# Side chains at a strand edge: a minibinder for YvoA

Our target was YvoA, an HTH-type transcriptional repressor from Rhodobacterales. The site was an exposed strand, flanked by hydrophobic side chains and a loop near the end of the chain.

Here is the target sequence, which may be one domain of the protein: MKEPAAYPELAYRIDRDSAAPLWLQVKQALTATIHDQSMQEQDKLPSESELCRHFDVSRTVIREALAQMVNEGLIYRLQGKGAFVRGRREEQSFAGSTVGFSGELEEKRHSVTRVILRQEVILPTPRMQRFLQVGRDEEVVAIDRVMKVDGIPRAIVRWAMLARVVPGLEALNIQNRSLYDTISRQYGIRLVRAERWIEAVALSAGDAALLGVAERTAALRIESVGASASTQTIEYYTAHYLTDRSRLRFVISATG

And here is the starting minibinder, 63 residues long: SRDEAERVLMYLIQLLQEAHEQGKRARLHIDEYYDDNGSFVATVSLSFDDDDDDTYTVRYTIS

A model of the two together, with the target as the first chain:
């Protein structure tokens, strides 16, 4: 199969029944395409006319999507030449958002699956309120998952994000996708700061059962809060990792 | 180097686990952000049960 010479294949379509604005959907689709096809610096995006035809949307929608991608450093424009990918994946990296499993996402070697325990809009717990610095009425989308490698549970991740920045996320199919790739593509969210706290704990009976281990088995507990470019905290999660079953990798993300 | 930063982090994780086995609490704090030059910075601190004065603090800049 010949490597695409000038343009990527546009495999994604918009969903007019989605709550997400059309421009955001276009941005998400283009971001996903850049990622999925491993596009490099200076690779060219399709013209505005081609994008309008592919997505069946107005030029205004396309211009807004591209403008947002430029503002976020994902692409750049050269007058009279078009739009081009800026840099490699460094612009898409989050500060530490996937510590533990990011290095294991070389899925070519392993089967990684995710069992969704919860995916819904809730009111924030007191701990979420404190870490996100929000009141009790600020809704969040909660997504709790068990992460399995080759069918063996390795981690429980209980994740939340301010619902107002991810409208409709509670209804998206995330069963076989990276959560962070999904929110980047669907909502254009880029985390630029994170704080984490890590300690060793004995698992509760409930968590031990979910992970298929004895009650009070030792695990690493990670608690994390992430902030967007607007300096507002928008993401909170806890994770429990079984270190005796998996090789955890802690990657300090590097983006220039 | 990046390899050195990862080794230091893994060593600090080992200290957390050893403290837990001894019935002591230790907590690792990581603060990550992009500085004014666009460089990724991580500050890593390890503290032991209720004594913030006994912390390890290192700062890494990765460009």

All the structures and binding outcomes that follow were computed, and none was measured.

At the start, the binder's first strand lay alongside the target's, with Leu28, Ile30 and Glu32 making backbone hydrogen bonds to target Ile198, Arg196 and Ala194, respectively. The binder's helix covered target Ile198, Phe250 and Ile252. Each candidate was made from the best design so far, the parent. I will always label target residues as such; the rest belong to the binder.

## p.His29Arg and p.Ala42Val

The substitutions p.His29Arg and p.Ala42Val were together predicted to be helpful. On the first strand, histidine had hydrogen-bonded to target Glu195, and arginine turned that into a salt bridge while still resting on target Trp197. On the second strand, valine reached target Ile252, where alanine had made no lasting contact.

Better charge pairing or added hydrophobic contact could explain the gain, which came although Asp31 lost its salt bridge to target Arg193. This candidate became the parent.

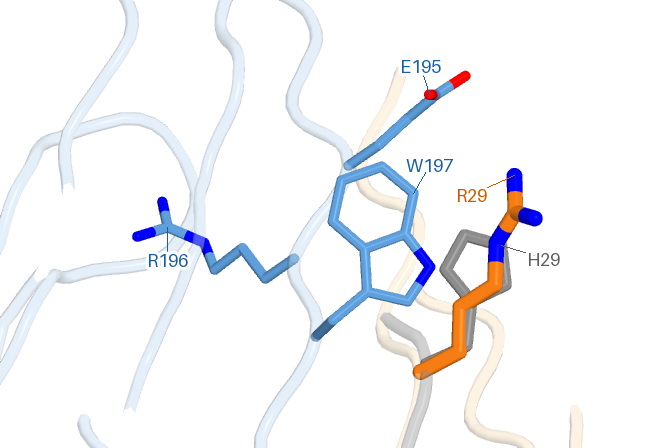
Here is p.His29Arg beside target Glu195 and Trp197, with the old side chain gray, the new one orange and target residues blue. Only one of the repeated predictions is pictured each time, with dashes for its possible hydrogen bonds; some don't hold up in repeat predictions, and the text doesn't count them.

## p.Arg2Val, p.Ile13Asn and p.Glu32Phe

With p.Arg2Val, p.Ile13Asn and p.Glu32Phe, computed binding went down sharply, and the binder could not be placed reliably. In the parent, Arg2 had hydrogen-bonded to the backbone of target Ile252, Ile13 had touched target Leu220, and Glu32 had paired with target Arg196. Each substitution removed the chemistry behind one of those contacts, so any could have contributed. The parent stayed.

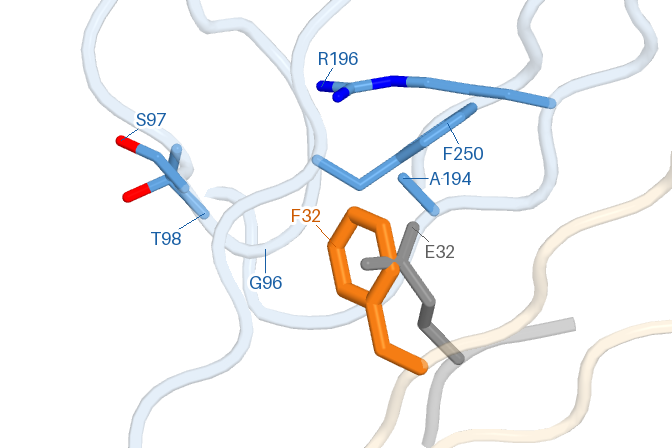
The p.Glu32Phe substitution is shown near target Ala194, Arg196 and Phe250.

## p.Glu6Leu, p.Arg25Gln, p.Leu28Tyr and p.Asp31Ser

Combining p.Glu6Leu, p.Arg25Gln, p.Leu28Tyr and p.Asp31Ser was predicted to be very harmful, and the candidate was dropped. No trustworthy complex emerged, leaving us only the old contacts. Leucine could not replace Glu6's hydrogen bond to the backbone of target Ile252, nor glutamine the salt bridge from Arg25 to target Glu199. Tyrosine may also have fitted poorly where Leu28 met target Ile198.

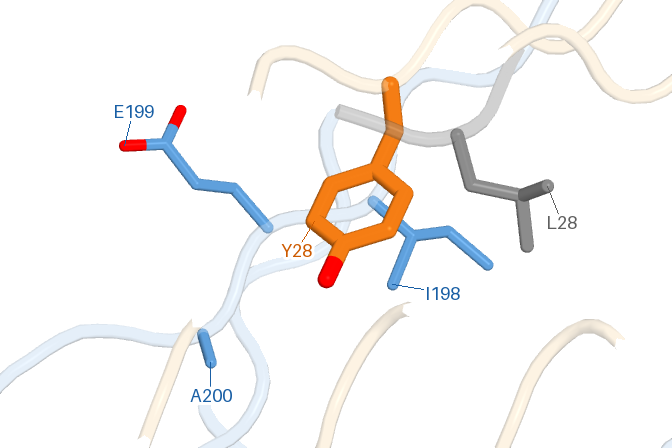
This view shows p.Leu28Tyr with target Ile198, Glu199 and Ala200.

## p.Glu6Tyr, p.Ile13Tyr and p.Phe40Lys

The trio p.Glu6Tyr, p.Ile13Tyr and p.Phe40Lys was predicted to destabilize the complex greatly, leaving its arrangement uncertain. The helix received large rings where it had met target Val251, Ile252 and Leu220. On the second strand, a charge replaced the ring that had lain against target Thr98 and Ala254. Crowding and lost hydrophobic contact were both plausible causes, and nothing was kept.

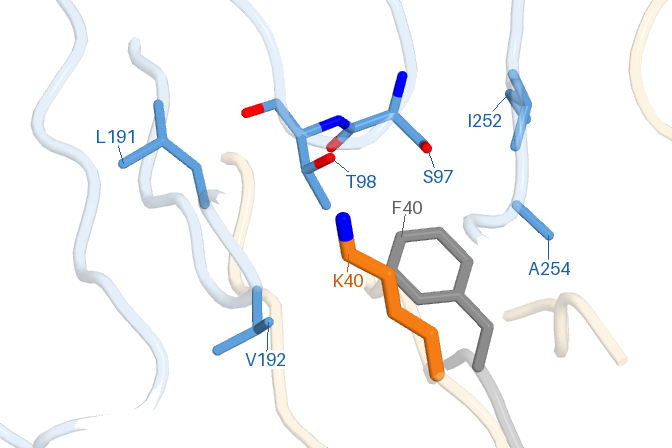
Here p.Phe40Lys appears among target Thr98, Ile252 and Ala254.

## p.Arg2Lys, p.Met10Leu, p.Leu28Tyr and p.Ile30Met

For p.Arg2Lys, p.Met10Leu, p.Leu28Tyr and p.Ile30Met, the predicted effect was strongly negative, so the parent remained. The helix substitutions, facing the target's terminal loop, were chemically mild. Leu28 and Ile30, however, had both paired with the target's backbone while their side chains met target Ile198 and Phe250. Reshaping them may have disturbed that pairing, though there was no dependable structure to check.

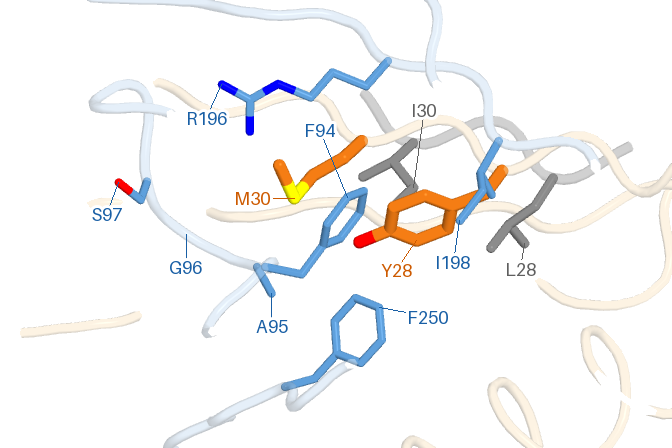
The substitutions p.Leu28Tyr and p.Ile30Met are drawn with target Arg196, Ile198 and Phe250.

## p.Ile13Ala and p.Tyr33Phe

Computed binding went down steeply with the pair in question, p.Ile13Ala and p.Tyr33Phe, and neither was retained. Ile13 had touched target Leu220, whereas alanine touched target Phe250. Position 33 stayed against target Arg193 without its hydroxyl. A smaller side chain may have left the helix less well seated, but other contacts were gained, and the contacts did not explain so large a loss.

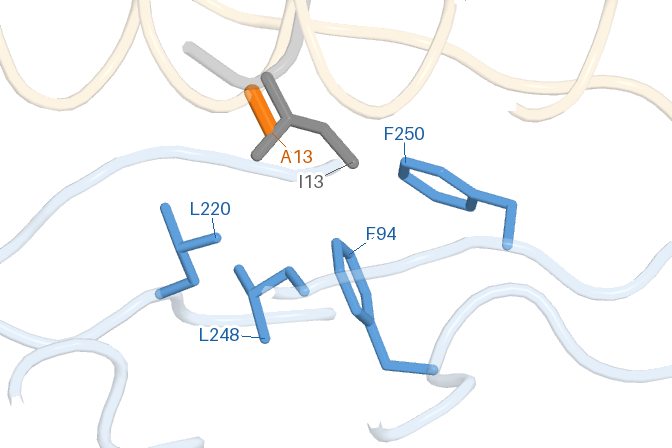
Here is p.Ile13Ala with target Leu220, Leu248 and Phe250.

## p.Ala26Val, p.Leu28Ile, p.Ile30Leu and p.Glu32Asp

The first-strand substitutions p.Ala26Val, p.Leu28Ile, p.Ile30Leu and p.Glu32Asp were predicted to be severely harmful. The candidate had no credible binding mode and was discarded.

Notice that every residue kept its chemical class. Yet valine added bulk near target Ile198, the branching changed against target Ile198 and Phe250, and aspartate shortened the reach toward target Arg196. I infer that this strand depended on shape as well as chemistry.

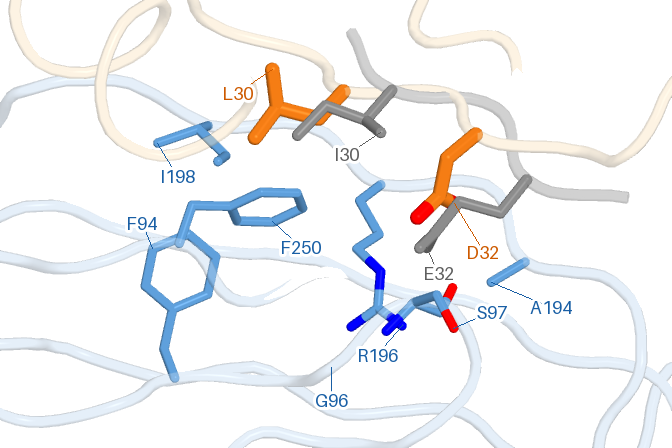
This view shows p.Glu32Asp and p.Ile30Leu near target Arg196, Ile198 and Phe250.

## p.Met10Glu, p.Tyr11Asp and p.Gln17Leu

On the helix, p.Met10Glu, p.Tyr11Asp and p.Gln17Leu were predicted to stabilize the complex. Met10 had rested on target Leu248 and Arg249; glutamate formed a salt bridge with that arginine and a backbone hydrogen bond to target Arg247. Asp11 paired with target Arg247, where tyrosine had lacked a consistent partner. Leu17 gave up glutamine's hydrogen bond to target Thr243 but lay against both it and target Leu220.

The acids plausibly suited the basic loop, and leucine its hydrophobic neighbor. All three went into the new parent, sharing the credit.

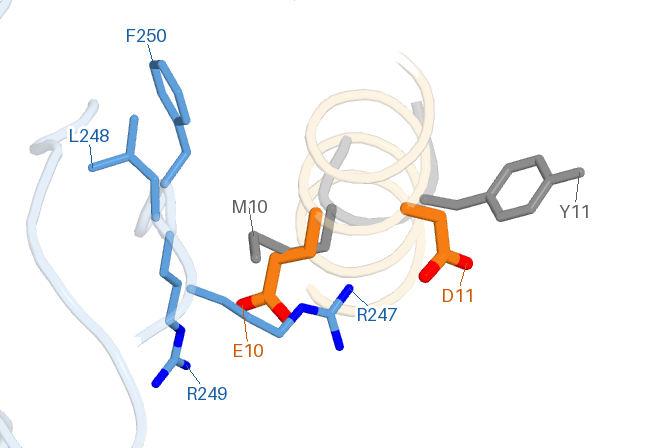
Here are p.Met10Glu and p.Tyr11Asp beside target Arg247 and Arg249.

## p.Leu16Gln, p.Arg25Lys and p.Arg29Gly

The set p.Leu16Gln, p.Arg25Lys and p.Arg29Gly had a large negative predicted effect and was set aside. Gln16 gained a hydrogen bond to the backbone of target Ile198 but lost leucine's contact with target Leu220. Lys25, though still positive, did not hold the loop's salt bridge to target Glu199. Gly29 lost the bridge to target Glu195, only grazed target Trp197, and may have loosened the strand.

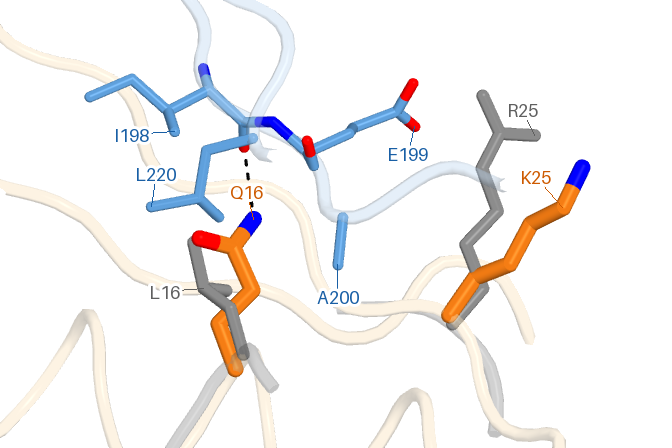
The substitutions p.Leu16Gln and p.Arg25Lys appear with target Ile198, Glu199 and Leu220.

## p.Ala26Leu, p.Leu28Val, p.Arg29Glu and p.Tyr34Phe

With p.Ala26Leu, p.Leu28Val, p.Arg29Glu and p.Tyr34Phe, computed binding went far down, and no reliable placement was found. Reversing the charge at position 29 probably set up repulsion with target Glu195. The size changes at 26 and 28 could also have spoiled the fit around target Ile198, while position 34 kept the ring that had met target Val192. The parent was unchanged.

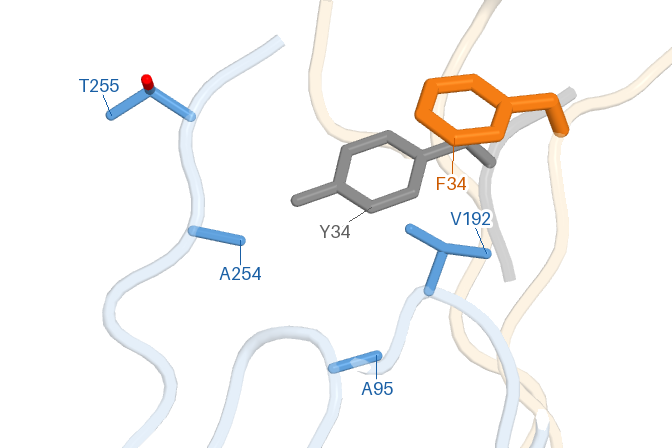
Here p.Tyr34Phe is drawn near target Val192, Ala254 and Thr255.

## p.His20Leu, p.Lys24Leu, p.Arg27Thr and p.Asp31Arg

Together, p.His20Leu, p.Lys24Leu, p.Arg27Thr and p.Asp31Arg were predicted to be harmless, without a clear benefit. Leu20 kept histidine's contacts with target Ala200 and Val201 and added target Ala218, while loop position 24 stayed out of the interface. Thr27 gained a hydrogen bond to target Glu199, and Arg31 removed a like-charge encounter with target Glu195. These attractive-looking contacts did not add up to a gain, and the parent stayed.

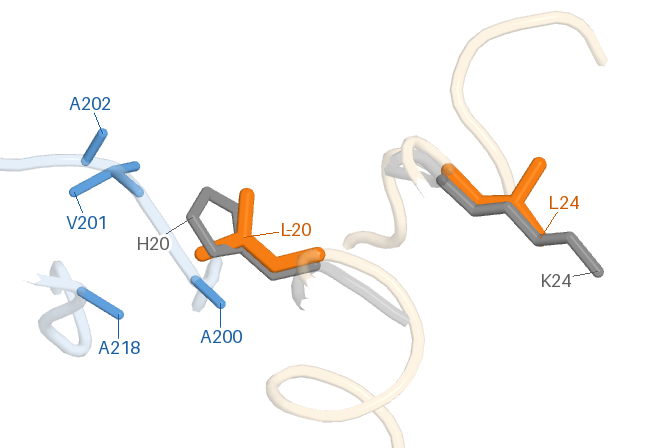
This view shows p.His20Leu and p.Lys24Leu with target Ala200, Val201 and Ala218.

## p.Leu17Ile, p.Asp31Arg and p.Phe40Pro

After p.Leu17Ile, p.Asp31Arg and p.Phe40Pro, computed binding was about level, and none was carried forward. Isoleucine preserved leucine's contacts with target Leu220 and Thr243, and Arg31 again leaned on target Glu195. Pro40 kept contact with target Ala254 but traded target Ala95, Gly96 and Ile252 for the very end of that chain. The position may have been tolerant, or gains and losses may have cancelled.

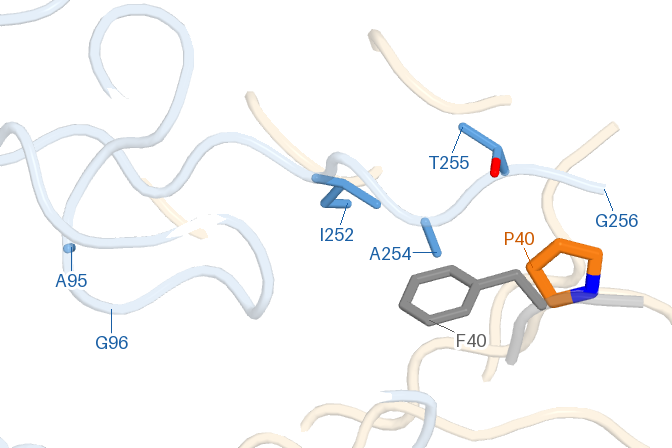
Here is p.Phe40Pro among target Ile252, Ala254, Thr255 and Gly256.

## p.Glu10Gln and p.Leu17Met

The pair p.Glu10Gln and p.Leu17Met was predicted to destabilize the complex and was not adopted. Neutral Gln10 hydrogen-bonded to the backbone of target Leu248 but lost the salt bridge to target Arg249. Met17 stayed on target Leu220 and exchanged target Thr243 for target Ala218. The result was consistent with a useful charge at position 10, although the more flexible methionine could also have been responsible.

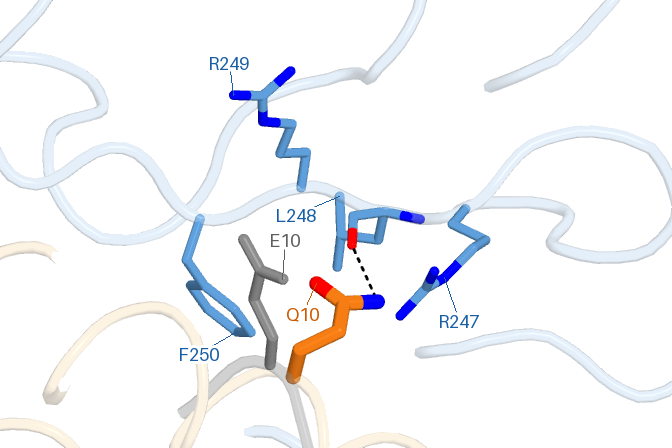
The p.Glu10Gln substitution is shown beside target Arg247, Leu248 and Arg249.

## p.Leu9Ile, p.Asp11Asn, p.His20Tyr and p.Asp31Arg

For p.Leu9Ile, p.Asp11Asn, p.His20Tyr and p.Asp31Arg, the predicted effect was positive, and this candidate became the parent. Tyr20 retained target Ala200 and Val201, reached target Ala218 and hydrogen-bonded to the backbone of target Ala202. Ile9 stayed on target Phe250, Asn11 lost the salt bridge to target Arg247, and Arg31 replaced the acid beside target Glu195.

Arg31 had already appeared in candidates that made no gain, as had a leucine at position 20 reaching target Ala218. That made tyrosine's hydrogen bond an appealing explanation, but it was not tested alone.

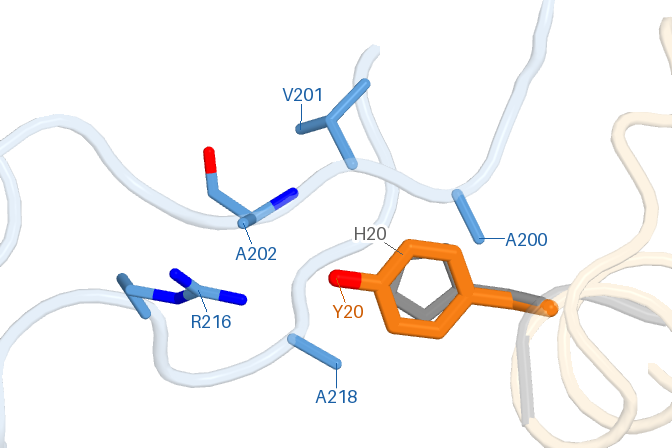
Here p.His20Tyr appears with target Ala200, Val201, Ala202 and Ala218.

## p.Arg27Thr, p.Val44Leu and p.Ser63Asn

The substitutions p.Arg27Thr, p.Val44Leu and p.Ser63Asn had a roughly neutral predicted effect. Thr27 settled against target Trp197, where arginine had only brushed target Ile198 and Glu199. Position 44, on the second strand, had no regular partner before or after, and the terminal Asn63 scarcely reached target Gly256. These positions seemed peripheral, and the parent was kept.

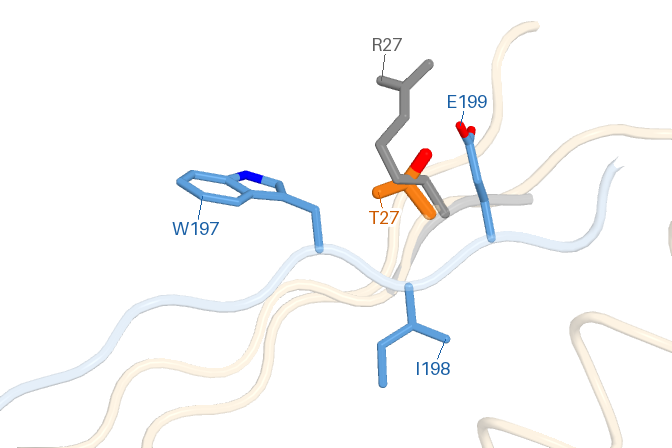
This view shows p.Arg27Thr beside target Trp197, Ile198 and Glu199.

## p.Ile13Ala, p.Gln22His and p.Arg27Thr

The combination of p.Ile13Ala, p.Gln22His and p.Arg27Thr was predicted to be harmless, though it did not displace the parent. Ile13 had sat against target Ile198 and Leu220, whereas alanine merely skimmed target Leu220 and Leu248. Helix position 22 stayed clear of the target, and Thr27 again met target Trp197.

Recall that p.Ile13Ala had accompanied a steep loss alongside p.Tyr33Phe. Perhaps that hydroxyl mattered, or perhaps the revised helix now depended less on Ile13. These candidates could not separate the two ideas.

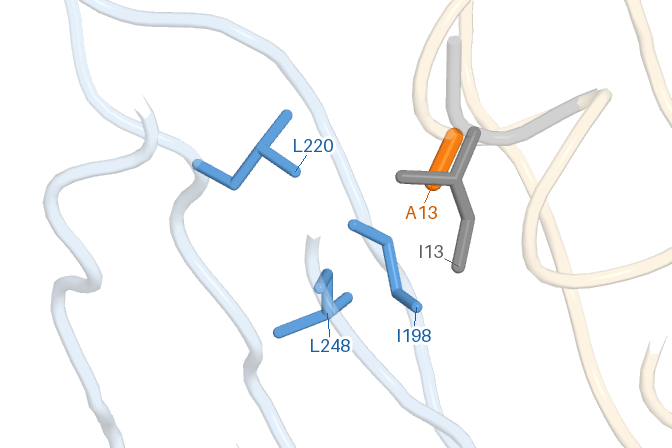
Here is p.Ile13Ala near target Ile198, Leu220 and Leu248.

## p.Glu6Val, p.Leu28Val, p.Ile30Lys and p.Ile62Thr

The set p.Glu6Val, p.Leu28Val, p.Ile30Lys and p.Ile62Thr was predicted to destabilize the complex severely, and the candidate, lacking a convincing bound structure, was dropped. Lysine put a charge where Ile30 had met target Phe250, probably a costly place to bury one. Val28 offered less reach toward target Ile198, and the other substitutions altered two side chains that had touched target Ile252.

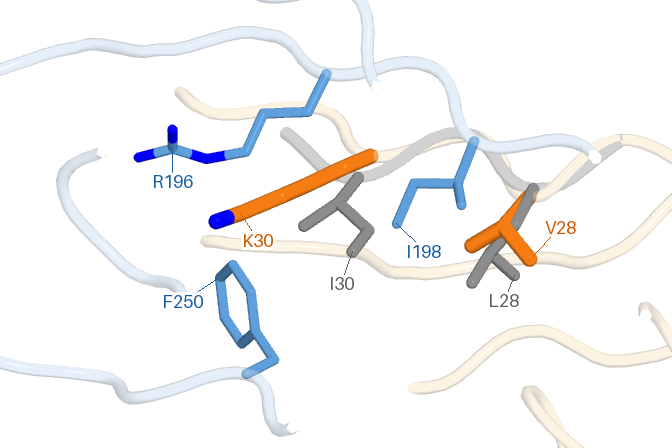
The substitutions p.Ile30Lys and p.Leu28Val are drawn with target Arg196, Ile198 and Phe250.

## The resulting design and what the target wanted

The best design was the candidate that introduced p.Leu9Ile, p.Asp11Asn, p.His20Tyr and p.Asp31Arg, having inherited Glu10, Leu17, Arg29 and Val42. Its predicted binding was far better than the start's.

Here is its sequence: SRDEAERVIENLIQLLLEAYEQGKRARLRIREYYDDNGSFVVTVSLSFDDDDDDTYTVRYTIS

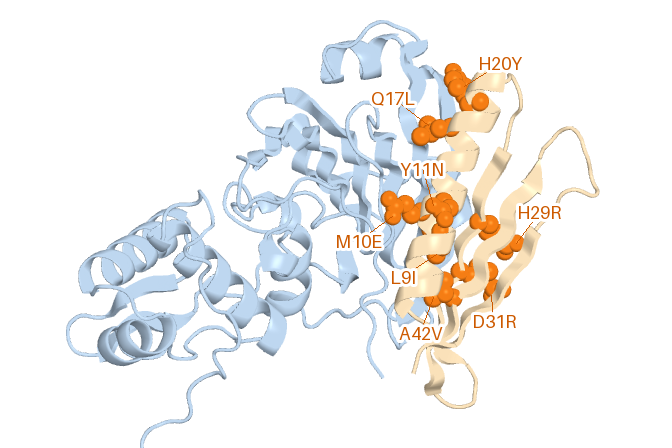
The whole complex shows the target in pale blue and the binder in pale orange, with side chains that differ from the start as orange spheres.

So what should you take away? The predictions favored a paired strand with closely fitting side chains: Leu28 on target Ile198, Ile30 on target Phe250, Glu32 opposite target Arg196, and Arg29 opposite target Glu195. Arg25 extended that charge pattern to target Glu199.

Along the helix, they favored aliphatic residues at positions 9, 16 and 17 over target Phe250, Ile198 and Leu220, with Tyr20 reaching the backbone of target Ala202. Arg2 and Glu6 supplied hydrogen bonds to the backbone of target Ile252, which also met the hydrophobic Phe40, Val42 and Ile62. Acids facing target Arg247 and Arg249 looked useful along the way, although neither salt bridge was a steady feature of the best design. Position 27 accepted either arginine or threonine.

The predictions argued against reshaping positions 28 and 30, shortening or removing the acid at 32, and putting glycine or an acid at 29. Those substitutions always came with others, so their individual costs remained uncertain, but every candidate carrying one was predicted to bind far less well.